Substitutions in a minibinder against an NTR domain-containing protein

The target was an NTR domain-containing protein from Gnathostomata, possibly a single domain of it.

Target sequence: MKQYCQKDFVFRGRIISKKLVGKETRYDVQVVLTYKNNFPILSREYIWVPNACDCPNLLEKREYILMARRHVNYEHTLNRILLETHSFVRLYRPKEDKMLRDLDQECAKYGYQISPQQNQ

Starting minibinder: GPPLQLALALILPDLKSKNPDKDQLHLVIIARFEEKDGRPVLVELVGFERVVRGGRPSPWEEISIDEVAAQAAPDPDAKRRVPEFLDLVASQ

This is the structural model for those sequences.
Amino acid sequence: MKQYCQKDFVFRGRIISKKLVGKETRYDVQVVLTYKNNFPILSREYIWVPNACDCPNLLEKREYILMARRHVNYEHTLNRILLETHSFVRLYRPKEDKMLRDLDQECAKYGYQISPQQNQ
Amino acid sequence: GPPLQLALALILPDLKSKNPDKDQLHLVIIARFEEKDGRPVLVELVGFERVVRGGRPSPWEEISIDEVAAQAAPDPDAKRRVPEFLDLVASQ
């Protein structure tokens, strides 16, 4: 609940591939279903983890529920979907679909706001 | 690391709303790149829109880049930023 309301993206993604890029890990992800998106999300996305330690470690051909935030660099020229060390990551199970689709209504009850979009 | 996504986001008054002082039109252009032979290659350039009325946002809808430009045109700053962003994308 807390991360669902605070993150910019909540989606089910299937991991296509993983690549170490400098000090970061990039996942190529097929977005299967989007539960929440404060910013547009494409059907195929790169998801970035700002470390190289496999924290988390997402396995190819598996589907996960991912709660991620939008990151924009200082120059406002780079927009990335960022999965942080504390971000919610779980192997997908079908019983969770119904619960996740309704969580936006629950966020309003607890006084959370949808994260504002950054202007570029 | 090289950028693999560039995005322009615009938040404008929804001039067609009953309450344009409070309702917003959100426009976004996303350019997605893939690395090929160590170089970024543009693979997707897509426009999106959303209306926020009374603080309640609609789902994002895909629209053409031409439609983004048309919706941005009434705002002088947004009218300038769309072509500038497209030039930035082309320069990668």
């Amino acid at each position: 609940m807390k991360q669902y309301c605070q993150k910019d993206f909540v989606f089910r993604g299937r991991i296509i591939s993983k690549k170490l890029v400098g000090k970061e890990t990039r996942y190529d992800v097929q977005v299967v279903l989007t539960y929440k998106n404060n910013f547009p999300i494409l059907s195929r996305e790169y998801i970035w983890v700002p470390n190289a330690c496999d924290c988390p470690n997402l396995l190819e051909k598996r589907e996960y529920i991912l709660m991620a935030r939008r990151h924009v660099n200082y120059e406002h020229t780079l927009n990335r979907i960022l999965l942080e060390t504390h971000s919610f990551v779980r192997l997908y199970r079908p019983k969770e679909d119904k619960m996740l689709r309704d969580l936006d209504q629950e966020c309003a009850k607890y006084g959370y706001q949808i994260s504002p979009q950054q202007n570029q | 690391g090289p950028p693999l996504q560039l995005a322009l986001a615009l938040i404008l008054p929804d001039l067609k709303s009953k309450n344009p002082d409070k309702d917003q039109l959100h426009l976004v252009i996303i350019a997605r790149f893939e690395e090929k032979d160590g170089r970024p290659v543009l693979v997707e350039l897509v426009g999106f829109e959303r209306v926020v009325r009374g603080g309640r946002p609609s789902p994002w809808e895909e629209i053409s880049i031409d439609e983004v430009a048309a919706q941005a045109a009434p705002d002088p700053d947004a009218k300038r930023r769309v072509p500038e962003f497209l030039d930035l994308v082309a320069s990668q």

All structures and binding changes described here came from computational prediction, and none was observed experimentally.

Round 1. L10A shortened a leucine in the binder's first strand that had no steady contact with the target. The substitution was predicted to be severely damaging, and the starting design remained the incumbent. The variant could not be placed on the target with any confidence. Interface contacts do not explain this, but Leu10 may have helped fill the binder's own core, where alanine would leave a cavity.

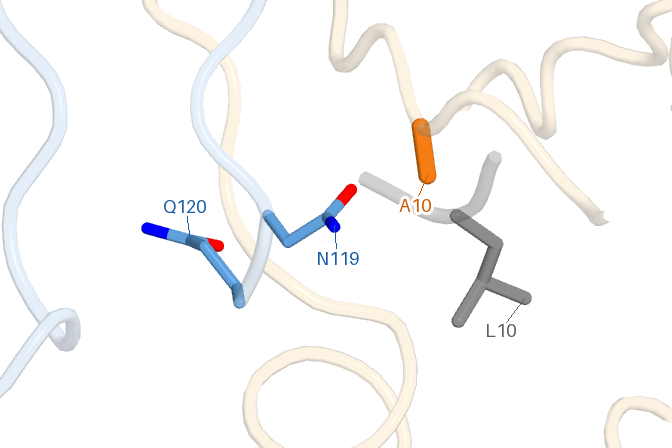
L10A laid onto the earlier design's pose near target Asn119 and Gln120, with the old side chain gray, the new one orange and target residues blue. Dashes in these pictures mark polar contacts in a single prediction; the text goes by what most predictions agree on, which may be fewer bonds.

Round 2. L8K put a positive charge in the same strand, replacing another leucine without a regular partner on the target. This was predicted to be damaging, and it was dropped. Lys8 only grazed target Thr77 and Asn79, and the binder shifted. Binder Leu6 took over the packing against target Arg26 and Tyr46 from Leu4, while binder Gln5 met target Leu78 but lost a hydrogen bond to Asn79. Lysine probably fitted poorly in a hydrophobic site that helped position the strand.

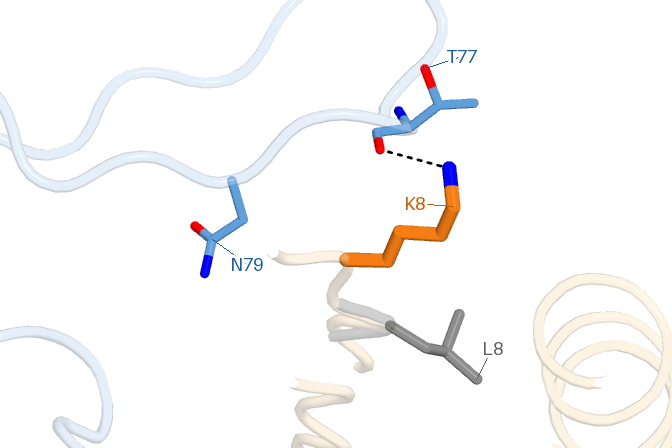
L8K near target Thr77 and Asn79, with the old binder laid onto the new pose.

Round 3. F48E changed a phenylalanine in the binder's third strand that had rested on target Pro40 and Leu42. Here the substitution was predicted to be severely damaging, so the incumbent stood. No reliable pose emerged. Proline and leucine offer a nonpolar surface that suits an aromatic ring, and glutamate probably covered it badly while bringing a charge that is costly to bury.

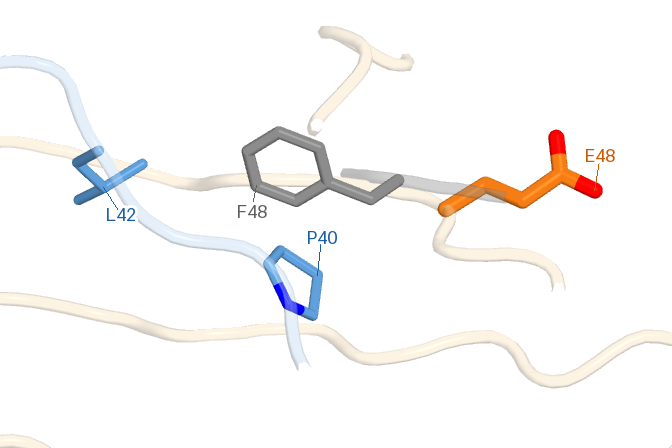
F48E laid onto the earlier design's pose, beside target Pro40 and Leu42.

Round 4. L4M+F48G+L88T changed a loop, a strand and a helix of the binder. Leu4 had packed against target Arg26, Tyr46 and Trp48, and Phe48 against Pro40 and Leu42, while Leu88, in the second helix, had no steady target contact. The combination was predicted to be severely damaging and was discarded. Its placement on the target was uncertain. Removing the Phe48 side chain was a plausible cause given round 3, although the other substitutions could have contributed.

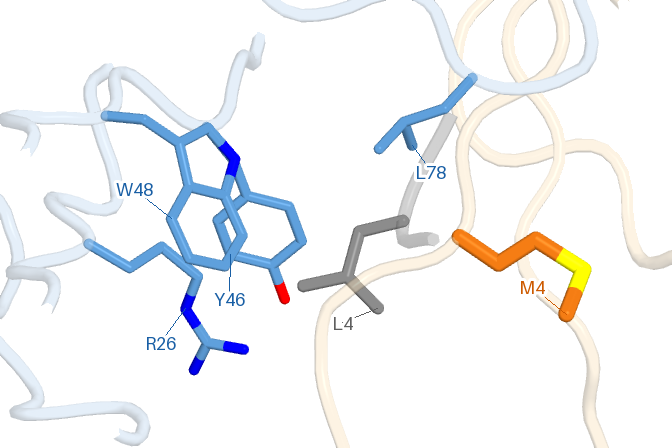
L4M laid onto the earlier design's pose, with target Arg26, Tyr46, Trp48 and Leu78.

Round 5. W60Y exchanged one aromatic residue for another in a binder loop, where tryptophan had lain against target Phe39 and Pro40. The exchange was predicted to be advantageous, and this variant became the incumbent. Tyr60 kept the same partners. Elsewhere, binder Gln5 gained packing on target Asn79, and binder Leu6 on target Leu78. Binder Glu44 loosened from target Leu42, and binder Arg50 lost its hydrogen bond to the backbone of target Asn38. The smaller ring may have let the first strand settle more closely while still covering the hydrophobic patch.

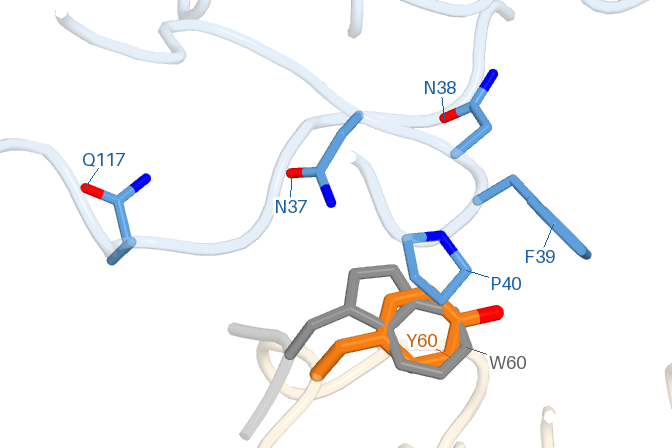
W60Y with target Asn37, Asn38, Phe39, Pro40 and Gln117.

Round 6. L6A+E35R+E44Q altered each of the binder's first three strands. In the incumbent, Leu6 packed on target Leu78, while Glu35 and Glu44 only brushed target Lys19 and Leu42, respectively. Together these substitutions were predicted to be severely damaging, and none was kept. Ala6 touched target Thr77 instead, Arg35 found no steady partner, and Gln44 stayed at the margin of Leu42. Binder Ala7 lost its backbone hydrogen bond with target Thr77, binder Leu88 its packing on that residue, and binder Arg32 its packing on target Arg44. A smaller side chain at 6 and a positive charge near target Lys19 were both possible causes.

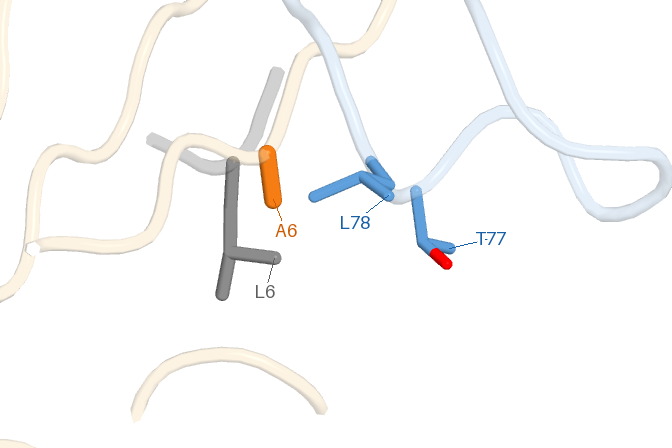
L6A beside target Thr77 and Leu78.

Round 7. Y60V placed a short, branched side chain where the incumbent's tyrosine had covered target Phe39 and Pro40. Valine was predicted to be severely damaging, and Tyr60 stayed. Val60 still reached Pro40 but no longer packed on Phe39. Hydrophobic character alone was apparently insufficient, and the position seemed to need the reach and flat face of a ring, as in tryptophan or tyrosine.

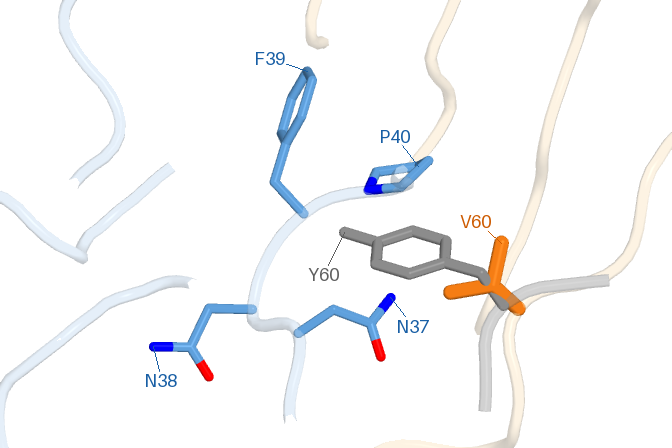
Y60V with target Asn37, Asn38, Phe39 and Pro40.

Round 8. A7G+V28S+Y60R changed binder residues that all touched target Phe39. Ala7 also packed on target Asn79 and made a backbone hydrogen bond with Thr77, while Val28, in the second strand, and Tyr60 also contacted Pro40. The set was predicted to be severely damaging and was not carried forward. Gly7 retained only glancing contacts, although Ser28 and Arg60 still lay against Phe39 and Pro40. Arg60 hydrogen-bonded to the backbone of target Asn37 and Asn38, and binder Arg50 to that of Asn37, while binder Arg32 came off target Arg44. The new bonds probably could not repay a more polar covering of Phe39 and a more flexible first strand, though no single cause was isolated.

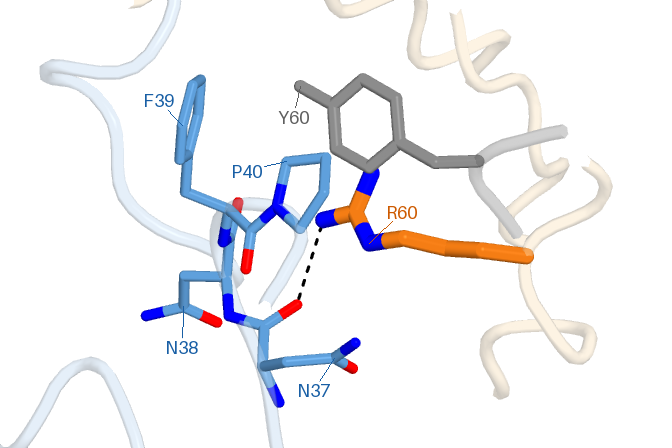
Y60R with target Asn37, Asn38, Phe39 and Pro40.

Round 9. Q5Y+A7T+P59I replaced two residues in the binder's first strand and a loop proline. Gln5 had hydrogen-bonded to target Glu45 and Asn79, also packing on Asn79 and pairing with its backbone. Ala7 had contacted target Phe39, Thr77 and Asn79, and Pro59 had rested on target Pro116. This variant was predicted to be severely damaging, leaving the incumbent unchanged. It had no dependable pose. Tyrosine and threonine may have crowded the strand pairing, or losing proline may have loosened the loop that carried Tyr60.

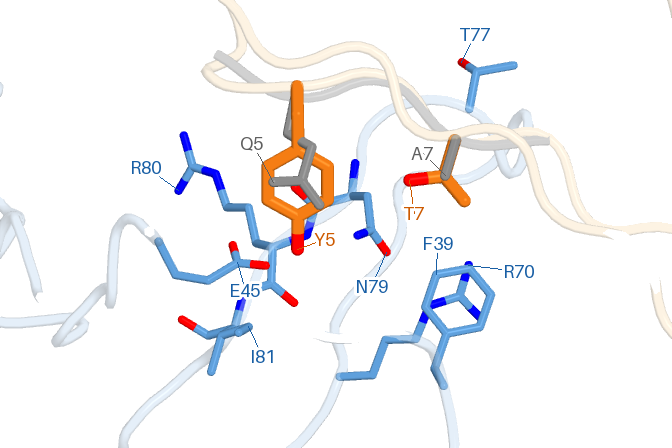
Q5Y and A7T laid onto the earlier design's pose, with target Phe39, Glu45, Arg70, Thr77 and Asn79.

Round 10. F48Q put a neutral amide in place of the binder ring that packed on target Pro40 and Leu42. Like glutamate, glutamine was predicted to be severely damaging, and Phe48 was retained. Again the binder could not be confidently positioned. Since glutamine is uncharged, charge alone could not account for round 3. The likelier explanation, which also fitted glycine in round 4, was the loss of a large nonpolar side chain.

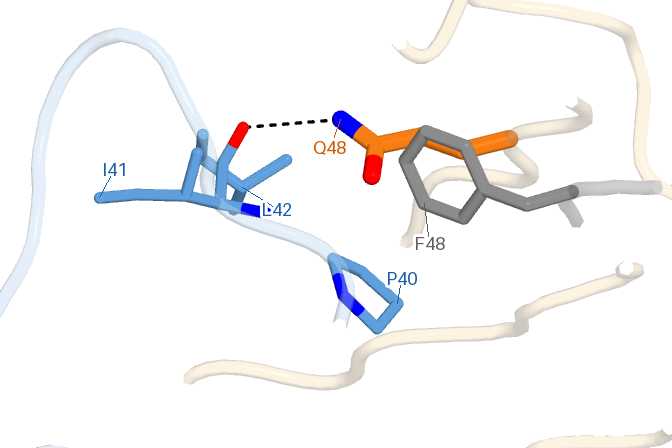
F48Q beside target Pro40, Ile41 and Leu42.

Round 11. P59N replaced only the binder proline that sat against target Pro116. It was predicted to be damaging, though not severely, and the incumbent held. Asn59 contacted target Gln117 instead, packing on it and hydrogen-bonding to its backbone. That bond apparently did not make up for the proline, which may have both supplied nonpolar contact and stiffened the loop just before Tyr60.

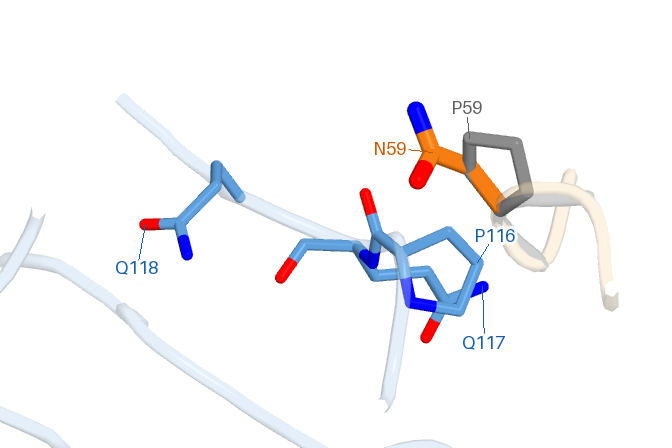
P59N with target Pro116, Gln117 and Gln118.

Round 12. Q5R+A9T+Y60W changed two first-strand positions and restored the binder's original tryptophan. Gln5 had engaged target Glu45 and Asn79, Ala9 had packed on Phe39, and Tyr60 on Phe39 and Pro40. The combination was predicted to be advantageous, and all three substitutions passed into the new incumbent. Arg5 kept the backbone pairing and packing with target Asn79, formed a salt bridge with Glu45, hydrogen-bonded to the Pro40 backbone and reached Ile81. Thr9 hydrogen-bonded to target Arg70, while Trp60 covered Phe39 and Pro40 and bonded to the Asn37 backbone. Binder Arg32 also gained a hydrogen bond to the backbone of target Arg44, and binder Glu35 a salt bridge with target Arg26. Arginine's length and charge looked well matched to this site. Because tyrosine had been favored in round 5, the gain more likely came from positions 5 and 9, but neither was tested alone.

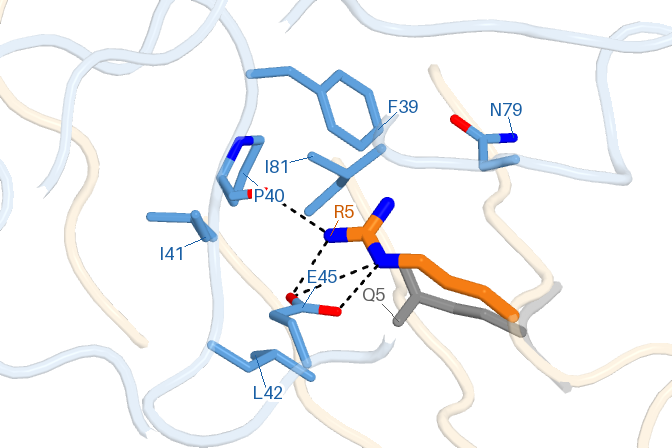
Q5R among target Phe39, Pro40, Glu45, Asn79 and Ile81.

Round 13. H26Q replaced a histidine in the binder's second strand that had no lasting contact with the target. The substitution was predicted to be tolerated, with essentially no change, so the incumbent was kept. Gln26 also stayed clear of the target, although binder Arg50 regained a hydrogen bond to the backbone of target Asn38. A polar exchange outside the interface probably had little to disturb.

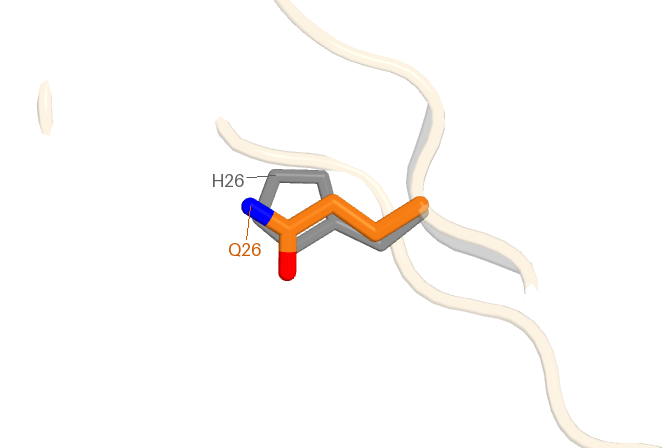
H26Q, with no target residue near enough to be drawn.

Round 14. E61Q removed a negative charge from the binder's fourth strand, at a residue that followed Trp60 but had no steady target contact. This was predicted to be tolerated, offering no gain, and Glu61 stayed. Gln61 found no partner on the target either, suggesting that the charge mattered little to the interface.

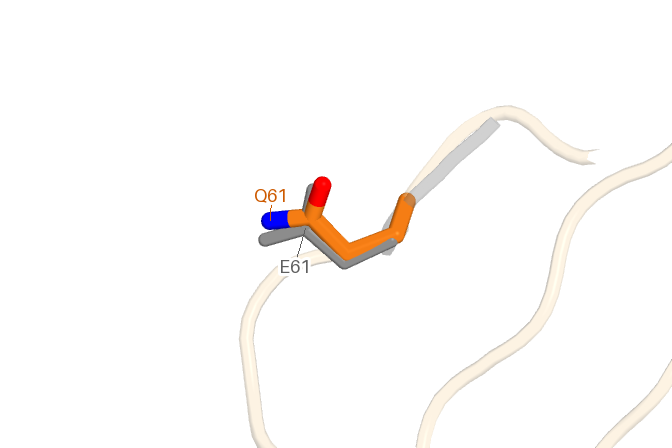
E61Q, with no target residue within drawing range.

Round 15. R5I+F33Y+E35A involved the binder's first and second strands. Arg5 had contacted target Pro40, Glu45, Asn79 and Ile81, Phe33 had grazed Tyr46, and Glu35 had formed salt bridges with Lys19 and Arg26. The trio was predicted to be severely damaging and was set aside. Ile5 kept only packing and a backbone hydrogen bond with Asn79, while Tyr33 and Ala35 had no steady target contacts. The pose moved, taking binder Leu4 off target Arg26 and Tyr46, and binder Leu6 off target Leu78. Losing the charge pairs at both 5 and 35 was a likely cause, though their shares could not be separated.

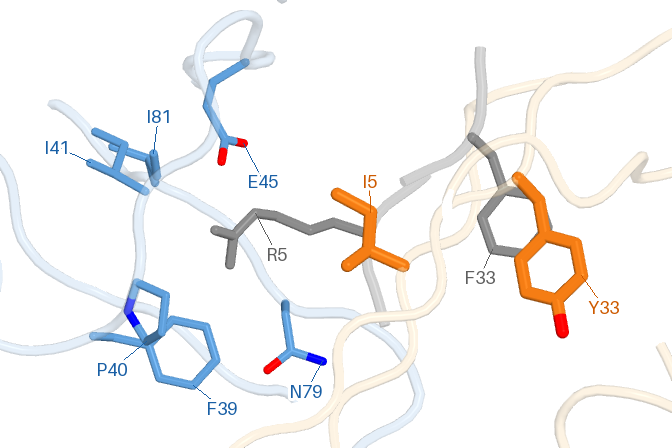
R5I and F33Y, with target Phe39, Pro40, Glu45, Asn79 and Ile81.

Round 16. V43A trimmed a valine in the binder's third strand that made no steady target contact. Alanine was predicted to be tolerated, with no real difference, and the incumbent stayed. Ala43 likewise remained off the interface. In contrast to Leu10, this side chain seemed to contribute little that the modelled complex depended on.

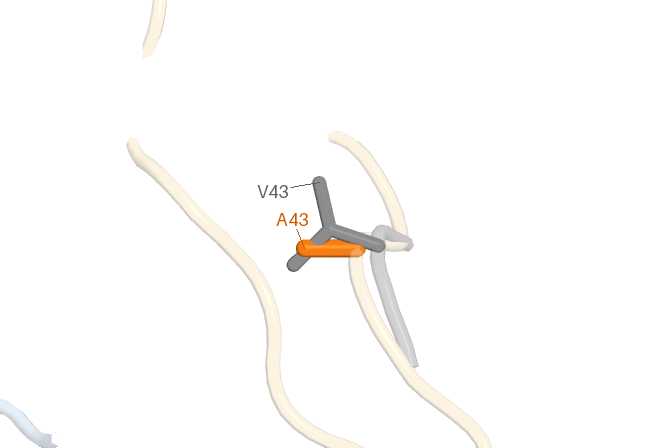
V43A, with no target residue close enough to show.

Round 17. R5K+L6Q+E34M changed the binder arginine that paired with target Glu45 and Asn79, the leucine resting on target Leu78, and a glutamate that just reached target Tyr46. These substitutions were predicted to be severely damaging as a group, and none was adopted. No trustworthy pose was found. Lysine kept the charge but lacked arginine's broad hydrogen-bonding group, and glutamine made a hydrophobic contact polar. Either could have mattered, and a role for Met34 was not excluded.

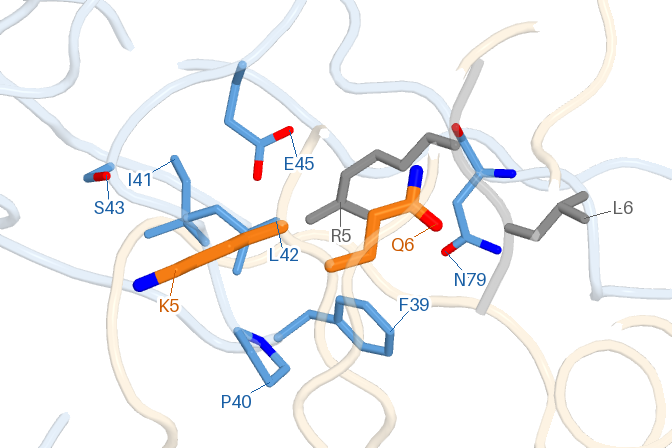
R5K and L6Q laid onto the earlier design's pose, with target Phe39, Pro40, Glu45 and Asn79.

Round 18. H26Q+E44T+E49K repeated the substitution from round 13 and added two in the binder's third strand. His26 and Glu49 had no steady target contacts, and Glu44 lightly touched target Leu42 and Arg44. Overall the variant was predicted to be tolerated, about level with the incumbent, which it did not replace. Thr44 packed on Leu42, while Gln26 and Lys49 stayed off the target. In a shifted pose, binder Arg32 formed a salt bridge with target Asp28 and packed on Tyr46, but sat near the like charge of target Arg44. Binder Arg5 lost its bond to the target Pro40 backbone and its backbone pairing with Asn79, and binder Leu6 left target Leu78. The gains and losses may have roughly cancelled.

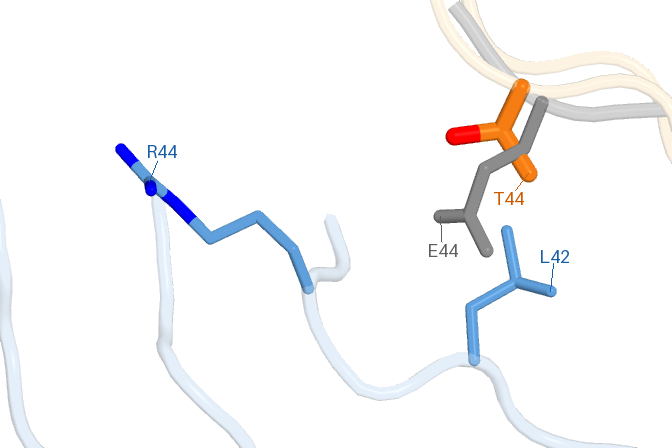
E44T beside target Leu42 and Arg44.

Round 19. A7E+R32Q+R56Y changed two strand residues and a loop residue of the binder. Ala7 had packed on target Phe39 and Asn79 and paired with the Thr77 backbone. Arg32 had packed on target Leu42 and Arg44 and bonded to the latter's backbone, while Arg56 had no steady partner. The result was predicted to be tolerated, without improvement, so the incumbent remained. Glu7 formed a salt bridge with target Arg70 and still touched Asn79. Gln32 kept Leu42 and hydrogen-bonded to target Glu45, and Tyr56 made no steady contact. Binder Leu6 and Pro57 lost their packing on target Leu78 and Gln113, respectively. The new polar interactions plausibly offset the contacts given up.

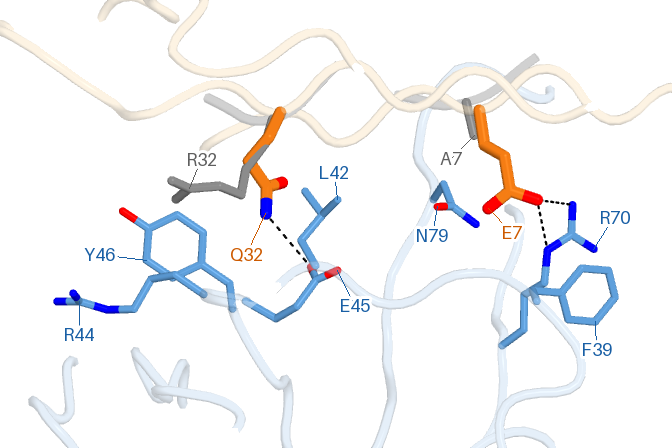
R32Q and A7E, with target Phe39, Leu42, Arg44, Glu45, Arg70 and Asn79.

The best design overall came from round 12. With position 60 back to tryptophan, it differed from the start only by Q5R+A9T. It was predicted to bind better than the starting design, and its interface was modelled with confidence.

Final sequence: GPPLRLALTLILPDLKSKNPDKDQLHLVIIARFEEKDGRPVLVELVGFERVVRGGRPSPWEEISIDEVAAQAAPDPDAKRRVPEFLDLVASQ

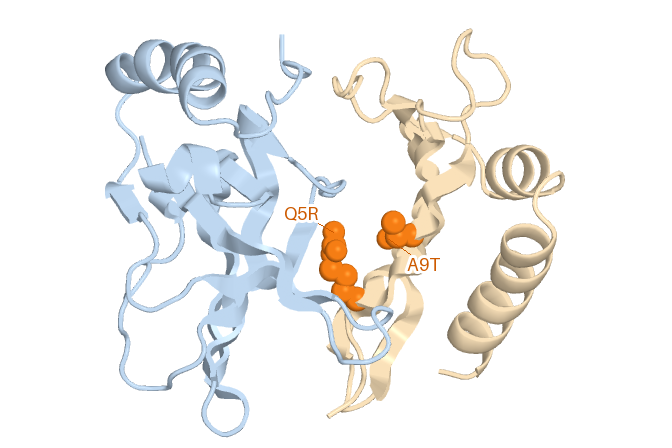
The final complex, with the target pale blue, the binder pale orange and the side chains that differ from the start as orange spheres.

Against this target, the predictions favored a nonpolar covering for target Phe39, Pro40 and Leu42, supplied by binder Val28, Ile30, Val46, Phe48 and Trp60. The clearest evidence supported keeping Phe48, an aromatic residue at 60 and the neighboring Pro59. They also favored a first strand lying along target Thr77 to Asn79, with binder Leu4 on target Arg26 and Tyr46, and binder Leu6 on target Leu78. Complementary polar groups completed the best design: binder Arg5 for target Glu45, binder Thr9 for target Arg70, and binder Glu35 for target Lys19 and Arg26. Those preferences were less certain because the positions were only changed in combinations.

The predictions argued against polar residues at binder position 48, a short side chain at 60, and shrinking Leu10 or charging Leu8, even though neither leucine steadily touched the target. Binder positions 26, 43 and 61 accepted the mild changes tried, and 7, 32, 44, 49 and 56 accepted particular combinations, all without a predicted gain.